Q: What is the target?

A: It is an anti-sigma factor antagonist from Mycobacterium asiaticum, possibly a single domain of it. The site spans a strand, neighbouring loops, a late helix and the proline-rich tail. All structures and outcomes here are computed predictions, not assay measurements.

Q: The binder is a nanobody, numbered sequentially along its chain, and these are the sequences.

Target: MSPEDLIATSVERRAGVVLLTVTGEIDLSSAPHLAGAIDEVLAEEPAALIIDLSGVDFLASVGLQLLGQTGERSKGKRYFAVVATGPTTLRPIRLTGMDSKFELHTTVDDALREIPPPIE

Starting nanobody: QVQLVESGGGLVQAGGSLRLSCAASGFSISDSLVRWYRQAPGKEREWVAAIFVEDGSTYYADSVKGRFTISRDNAKNTVYLQMNSLKPEDTAVYYCNVLLPIGPGRLASYWGQGTQVTVSA

In silico complex, binder last:
Amino acid sequence: MSPEDLIATSVERRAGVVLLTVTGEIDLSSAPHLAGAIDEVLAEEPAALIIDLSGVDFLASVGLQLLGQTGERSKGKRYFAVVATGPTTLRPIRLTGMDSKFELHTTVDDALREIPPPIE
Amino acid sequence: QVQLVESGGGLVQAGGSLRLSCAASGFSISDSLVRWYRQAPGKEREWVAAIFVEDGSTYYADSVKGRFTISRDNAKNTVYLQMNSLKPEDTAVYYCNVLLPIGPGRLASYWGQGTQVTVSA
């Protein structure tokens, strides 16, 4: 089984909002797949990016770093949120303080709720 | 001239129904994310529901799931909020918000004036 078989991504693009859904495991061997998917969607200059990790079974430190880097790349450019629900994702994010680098929600519904209205 | 106008509010007894409308003029709503919020006096604004108008995908706050339905009519450039099984706790001014992409990384945000919904016991 190749590293790509450990992770799957899918992308929905609507109204300037990108929902990147991730399933499987995020570790050193699979992180390049996720990094590539993130690079592709950010190149499109979305107004909002939501990464949904609810289907992720394991999140290693390399995955946490990638999420933090995505937060830095989004600062001042777009709304960026991560959706995490279980002990394999939500807990590592909170324990590392990574939730100071991006919006963290437990459902996609909540992430969509919090997309900020621009001034106007 | 860009405008959003909410309508359909009113006084209704608990258990009743209302349909709110959010009608847009000056732009096409078809490429937007439309969200409904509500605010009771002295309380923070609460999100209620959202729809991606293009494909009709809908999202709801837990407090209204199963009772409220958001929908659209592209021909009328309008989004609806069907509110069934209303409770006194649903009493609020309801606002629609439209997020419209206007360029790379940018959303324009439009708010309506609000429409009052009052649910009596």
């Amino acid at each position: 089984m190749s590293p790509e078989d450990l992770i799957a991504t899918s992308v929905e693009r609507r109204a300037g909002v990108v929902l990147l859904t991730v399933t499987g495991e995020i570790d050193l061997s699979s992180a390049p797949h996720l990094a590539g998917a993130i690079d592709e969607v950010l190149a499109e200059e979305p107004a909002a990016l939501i990464i949904d990790l609810s289907g992720v079974d394991f999140l290693a430190s390399v995955g946490l770093q990638l999420l933090g880097q995505t937060g830095e790349r989004s600062k001042g450019k777009r709304y960026f949120a991560v959706v995490a629900t279980g002990p394999t994702t939500l807990r590592p994010i909170r324990l590392t303080g990574m939730d100071s680098k991006f919006e963290l929600h437990t459902t996609v519904d909540d992430a969509l709720r919090e997309i900020p209205p621009p001034i106007e | 001239q860009v405008q959003l106008v909410e309508s359909g509010g009113g006084l209704v007894q608990a258990g009743g129904s209302l349909r709110l409308s959010c009608a847009a003029s000056g732009f096409s709503i078809s490429d937007s994310l439309v969200r409904w919020y509500r605010q009771a006096p002295g309380k923070e604004r609460e999100w209620v529901a959202a729809i991606f108008v293009e494909d009709g995908s809908t999202y709801y706050a837990d407090s209204v799931k199963g009772r409220f339905t958001i929908s659209r009519d592209n021909a009328k450039n309008t989004v609806y909020l069907q509110m069934n099984s209303l409770k006194p706790e649903d009493t609020a001014v309801y606002y629609c918000n439209v997020l419209l992409p206007i360029g790379p990384g940018r959303l324009a945000s439009y708010w309506g004036q609000g429409t009052q919904v009052t649910v009596s016991a």

How does it sit on the site?

A: Its CDR2 lies against the target's Arg14, Asp109 and Leu112, while CDR1 meets the backbone at the helix end. CDR3 stretches from the target's Glu45 loop to the tail.

Q: What does Y59H in CDR2 do?

A: Computed binding goes down. The binder's Tyr59 hydrogen-bonds to target Arg14 and packs against Asp109 and Leu112. Histidine keeps the packing but bonds to Asp109 instead, and the binder's Tyr60 loses its backbone hydrogen bond to that aspartate. The shorter side chain probably cannot reach Arg14.

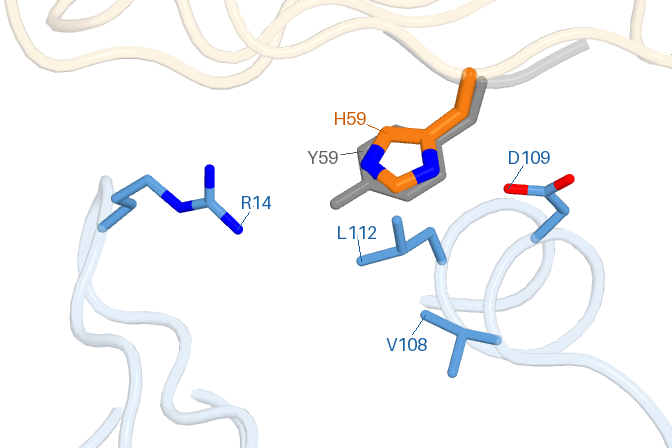
Y59H near target Arg14, Asp109 and Leu112, with the old side chain gray, the new one orange and target residues blue. The close-ups each come from a single predicted structure, whose polar contacts are dashed; only those that persist from model to model count as bonds in the text.

Q: And L107V, in CDR3?

A: It comes out far behind in the prediction. The binder's Leu107 rests against target Ala47, whereas the valine variant has no reliable placement. Valine is also hydrophobic, but may be too short to span the gap.

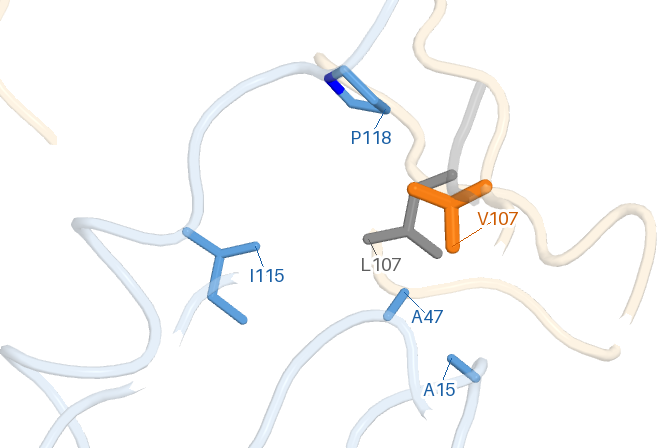
L107V with target Ala15, Ala47, Ile115 and Pro118.

Q: What about L33Y in CDR1?

A: The modelled interface deteriorates sharply. The binder's Leu33 only grazes target Ala15 and Ile115, and with tyrosine the complex becomes uncertain. Light contact need not mean there is room for a large ring.

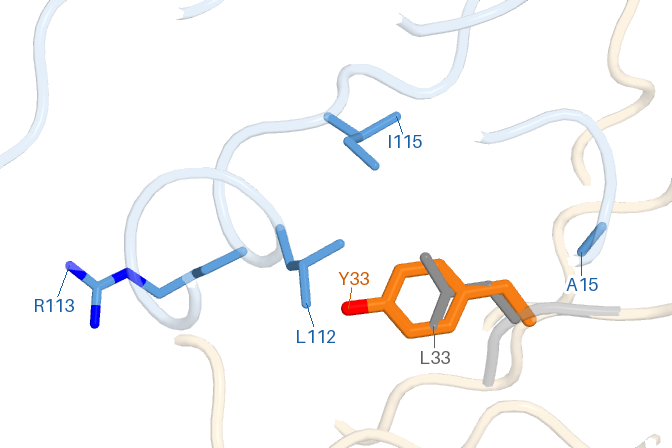
L33Y with target Ala15, Leu112, Arg113 and Ile115.

Q: How does A108G in CDR3 fare?

A: Predicted binding is reduced. Alanine and glycine both just brush target Pro118, but further along the loop the binder's Pro104 loses its packing on target Glu45. Glycine's flexibility may loosen CDR3.

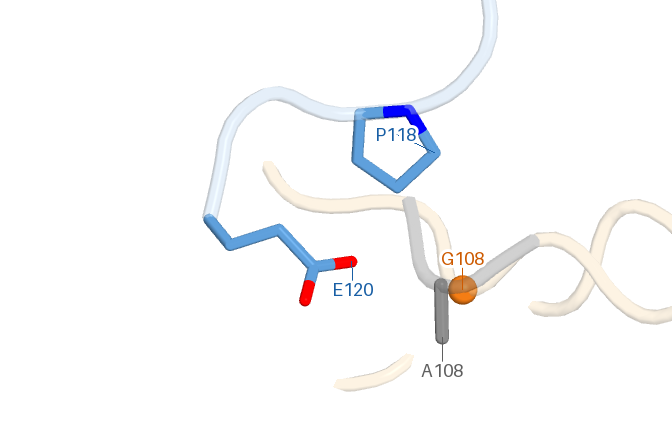
A108G beside target Pro118 and Glu120.

Q: What happens with L107T?

A: The modelled interaction gets much weaker. Leucine's contact with target Ala47 gives way to an arrangement that cannot be trusted. Threonine shares valine's short, branched shape, so lost reach could explain both results.

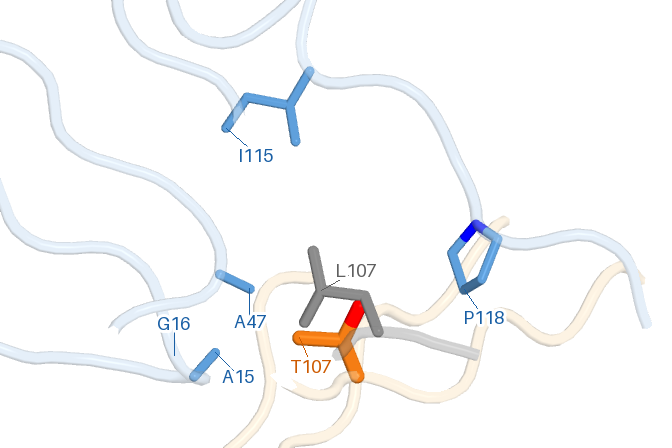
L107T with target Ala15, Ala47, Ile115 and Pro118.

Q: And F52L, in CDR2?

A: Computed binding goes down steeply. The binder's Phe52 covers target Arg14, Ala15, Val17 and Leu112, and the leucine variant finds no convincing fit. This largely nonpolar patch seems to need a broad, flat ring.

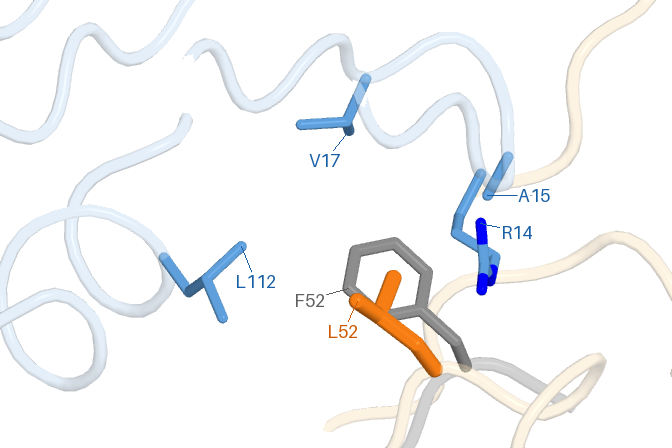
F52L facing target Arg14, Ala15, Val17 and Leu112.

Q: What is the effect of S32D in CDR1?

A: Predicted binding is greatly reduced. The binder's Ser32 makes only glancing contact with target Ala15, and aspartate leaves the binding mode unresolved. A charge may be unwelcome there, though so faint a contact explains little.

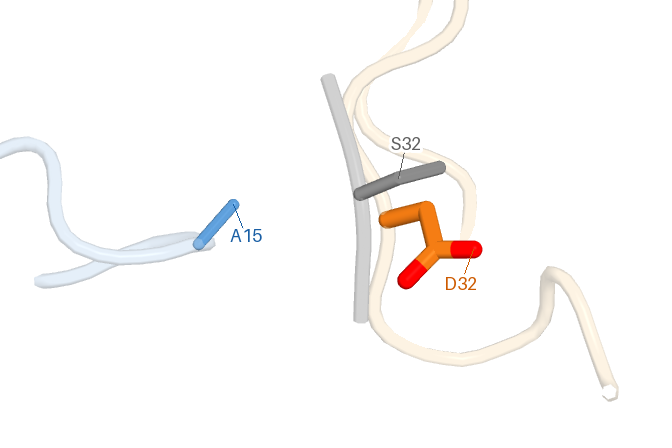
S32D beside target Ala15.

Q: How about Y59M?

A: The modelled interface deteriorates badly. Tyrosine bonds to target Arg14 while lying on Asp109 and Leu112; with methionine, no dependable complex emerges. Methionine has neither the hydroxyl nor the rigid ring, and both may matter.

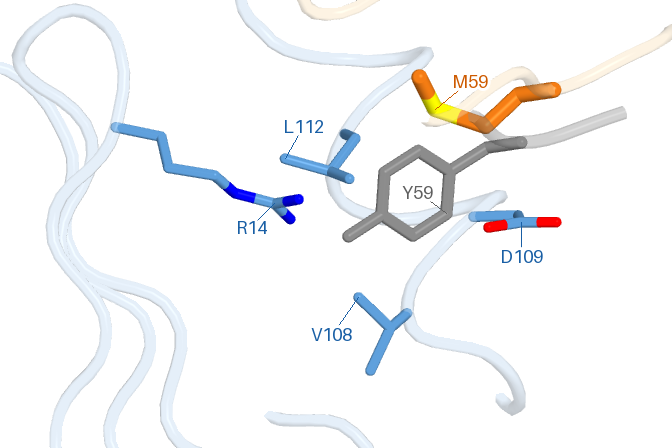
Y59M with target Arg14, Val108, Asp109 and Leu112.

Q: What does R35K in CDR1 do?

A: Computed binding goes up, and this variant becomes the running best. Like the arginine, the binder's Lys35 hydrogen-bonds to the backbone of target Leu112, Arg113 and Ile115. Exposed carbonyls at a helix end suit a positive group. Lysine's compact tip may fit them better, but the unchanged partners do not explain the gain.

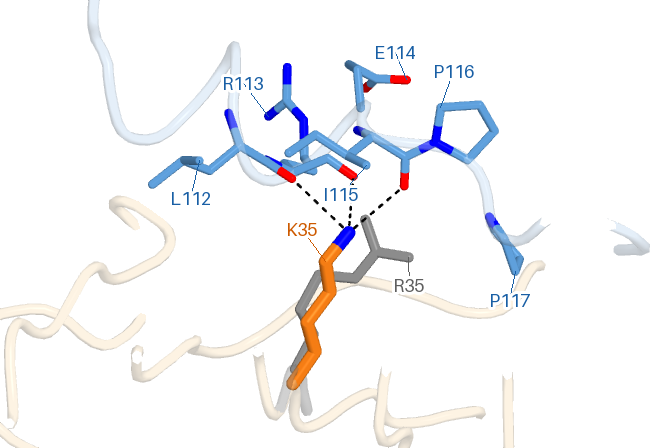
R35K with target Leu112, Arg113 and Ile115.

Q: With Lys35 in place, what about L107A?

A: It comes out well behind the running best in the prediction. Alanine removes most of the side chain that meets target Ala47, and the nanobody's position becomes doubtful. As with valine and threonine, the replacement is probably too short.

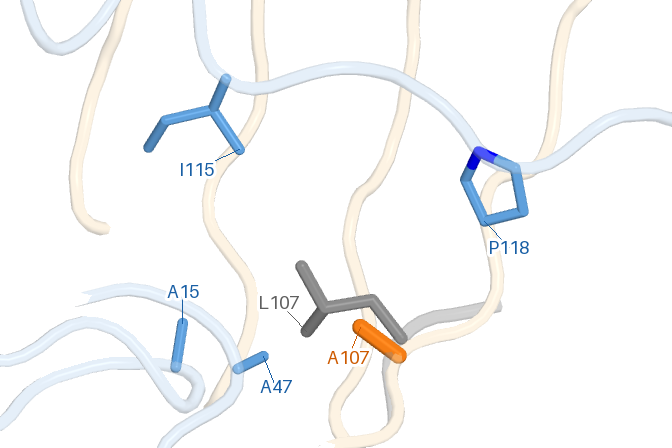
L107A with target Ala15, Ala47, Ile115 and Pro118.

Q: And L99I, in CDR3?

A: The modelled interaction gets far weaker. In the running best, the binder's Leu99 packs against target Pro117, while isoleucine meets Ile115 instead. The two side chains are equal in size, which points to shape as the cause.

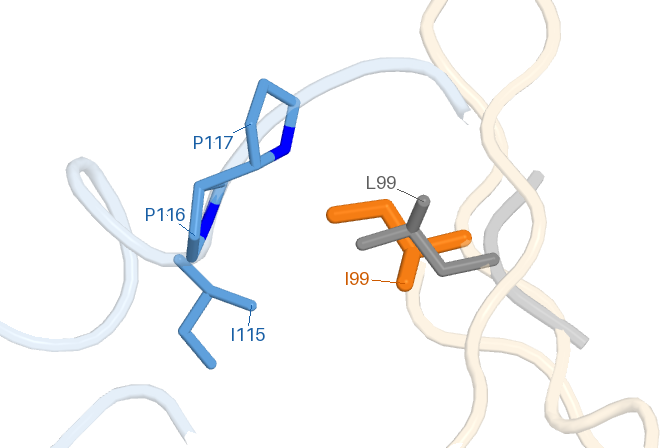
L99I with target Ile115, Pro116 and Pro117.

Q: What does L99Y do at the same position?

A: Predicted binding is heavily reduced. Tyrosine forms a hydrogen bond to the backbone of target Ile115 but gives up the packing on Pro117. Both substitutions here lose that proline contact, suggesting that it matters more than the new bond.

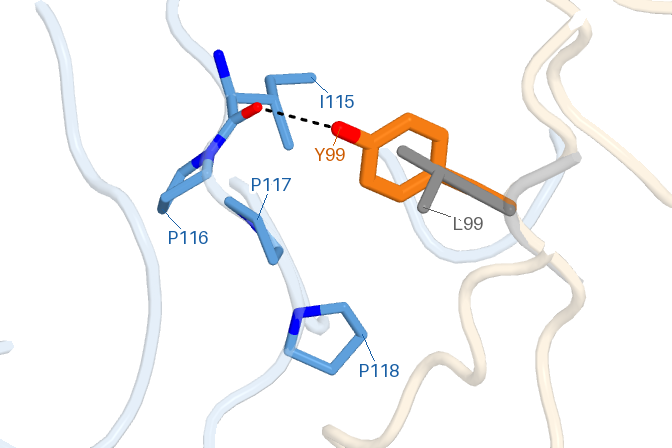
L99Y with target Ile115, Pro116, Pro117 and Pro118.

Q: How does G105L in CDR3 fare?

A: The modelled interface improves, and Leu105 joins Lys35 in the running best. The binder's Gly105 offers only a backbone hydrogen bond to the backbone of target Glu45. Leucine keeps it and adds packing against Glu45, Lys77 and Arg78. Although charged, these residues have hydrocarbon stems, which probably give leucine a surface to rest on.

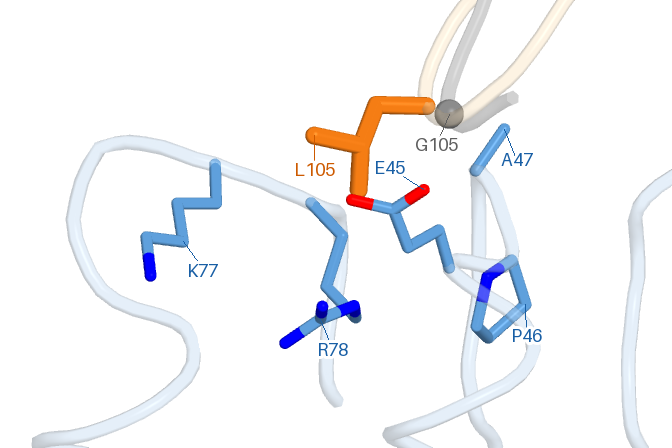
G105L with target Glu45, Lys77 and Arg78.

Q: On that background, what about Y59W?

A: Computed binding goes down by a wide margin. The binder's Tyr59 now touches target Val108 as well as Asp109 and Leu112, and still bonds to Arg14. The tryptophan variant cannot be placed with confidence. Like histidine and methionine, it lacks the hydroxyl, and its bulk may also crowd the helix.

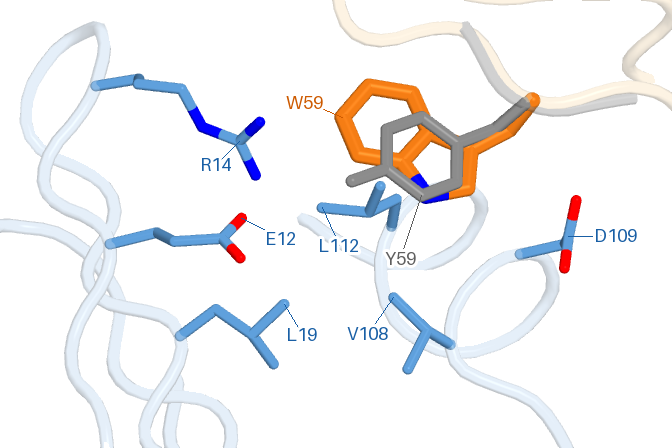
Y59W, laid onto the earlier design's pose, with target Arg14, Val108, Asp109 and Leu112.

Q: And S109V, in CDR3?

A: The modelled interaction gets considerably weaker. The binder's Ser109 sits against target Pro117, and valine yields no credible docking. Its extra branch may crowd the tail or disturb the loop, but the contacts do not settle this.

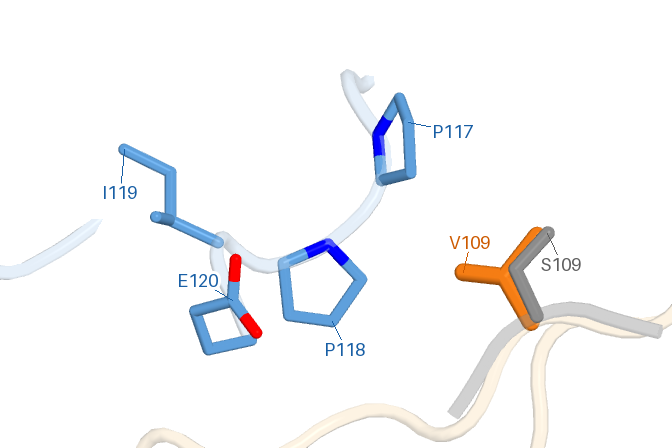
S109V with target Pro117, Pro118, Ile119 and Glu120.

Q: Which design is best overall?

A: R35K/G105L, which comes out far ahead of the start in the prediction and has a confidently modelled interface.

Final nanobody: QVQLVESGGGLVQAGGSLRLSCAASGFSISDSLVKWYRQAPGKEREWVAAIFVEDGSTYYADSVKGRFTISRDNAKNTVYLQMNSLKPEDTAVYYCNVLLPIGPLRLASYWGQGTQVTVSA

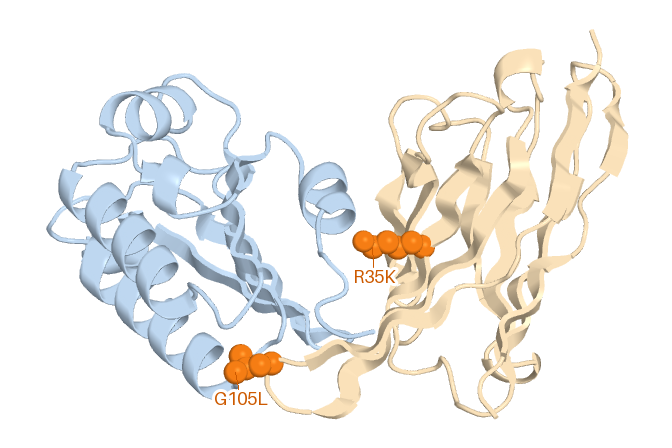
The whole final complex, with the target pale blue, the binder pale orange and the R35K/G105L side chains as orange spheres.

Q: What does this target want from a binder?

A: The predictions favor a positive side chain at binder position 35, lysine over arginine, facing the backbone at the helix end. In CDR2 they favor Phe52 on the patch around target Val17, and Tyr59 linking target Arg14 to the helix. The binder's Asp55 forms a salt bridge with Arg14, Ser57 hydrogen-bonds to it, and framework Trp47 and Tyr60 hold the helix, though these positions are untested.

In CDR3 they favor leucines: Leu99 on target Pro117, Leu107 on Ala47 and Pro118, and Leu105 on the stems of Glu45, Lys77 and Arg78. They disfavor shortening the binder's Leu107, reshaping Leu99, or replacing Phe52 or Tyr59, even with similar residues. Modest contacts also need care: aspartate at binder position 32, tyrosine at 33, glycine at 108 and valine at 109 all reduce predicted binding.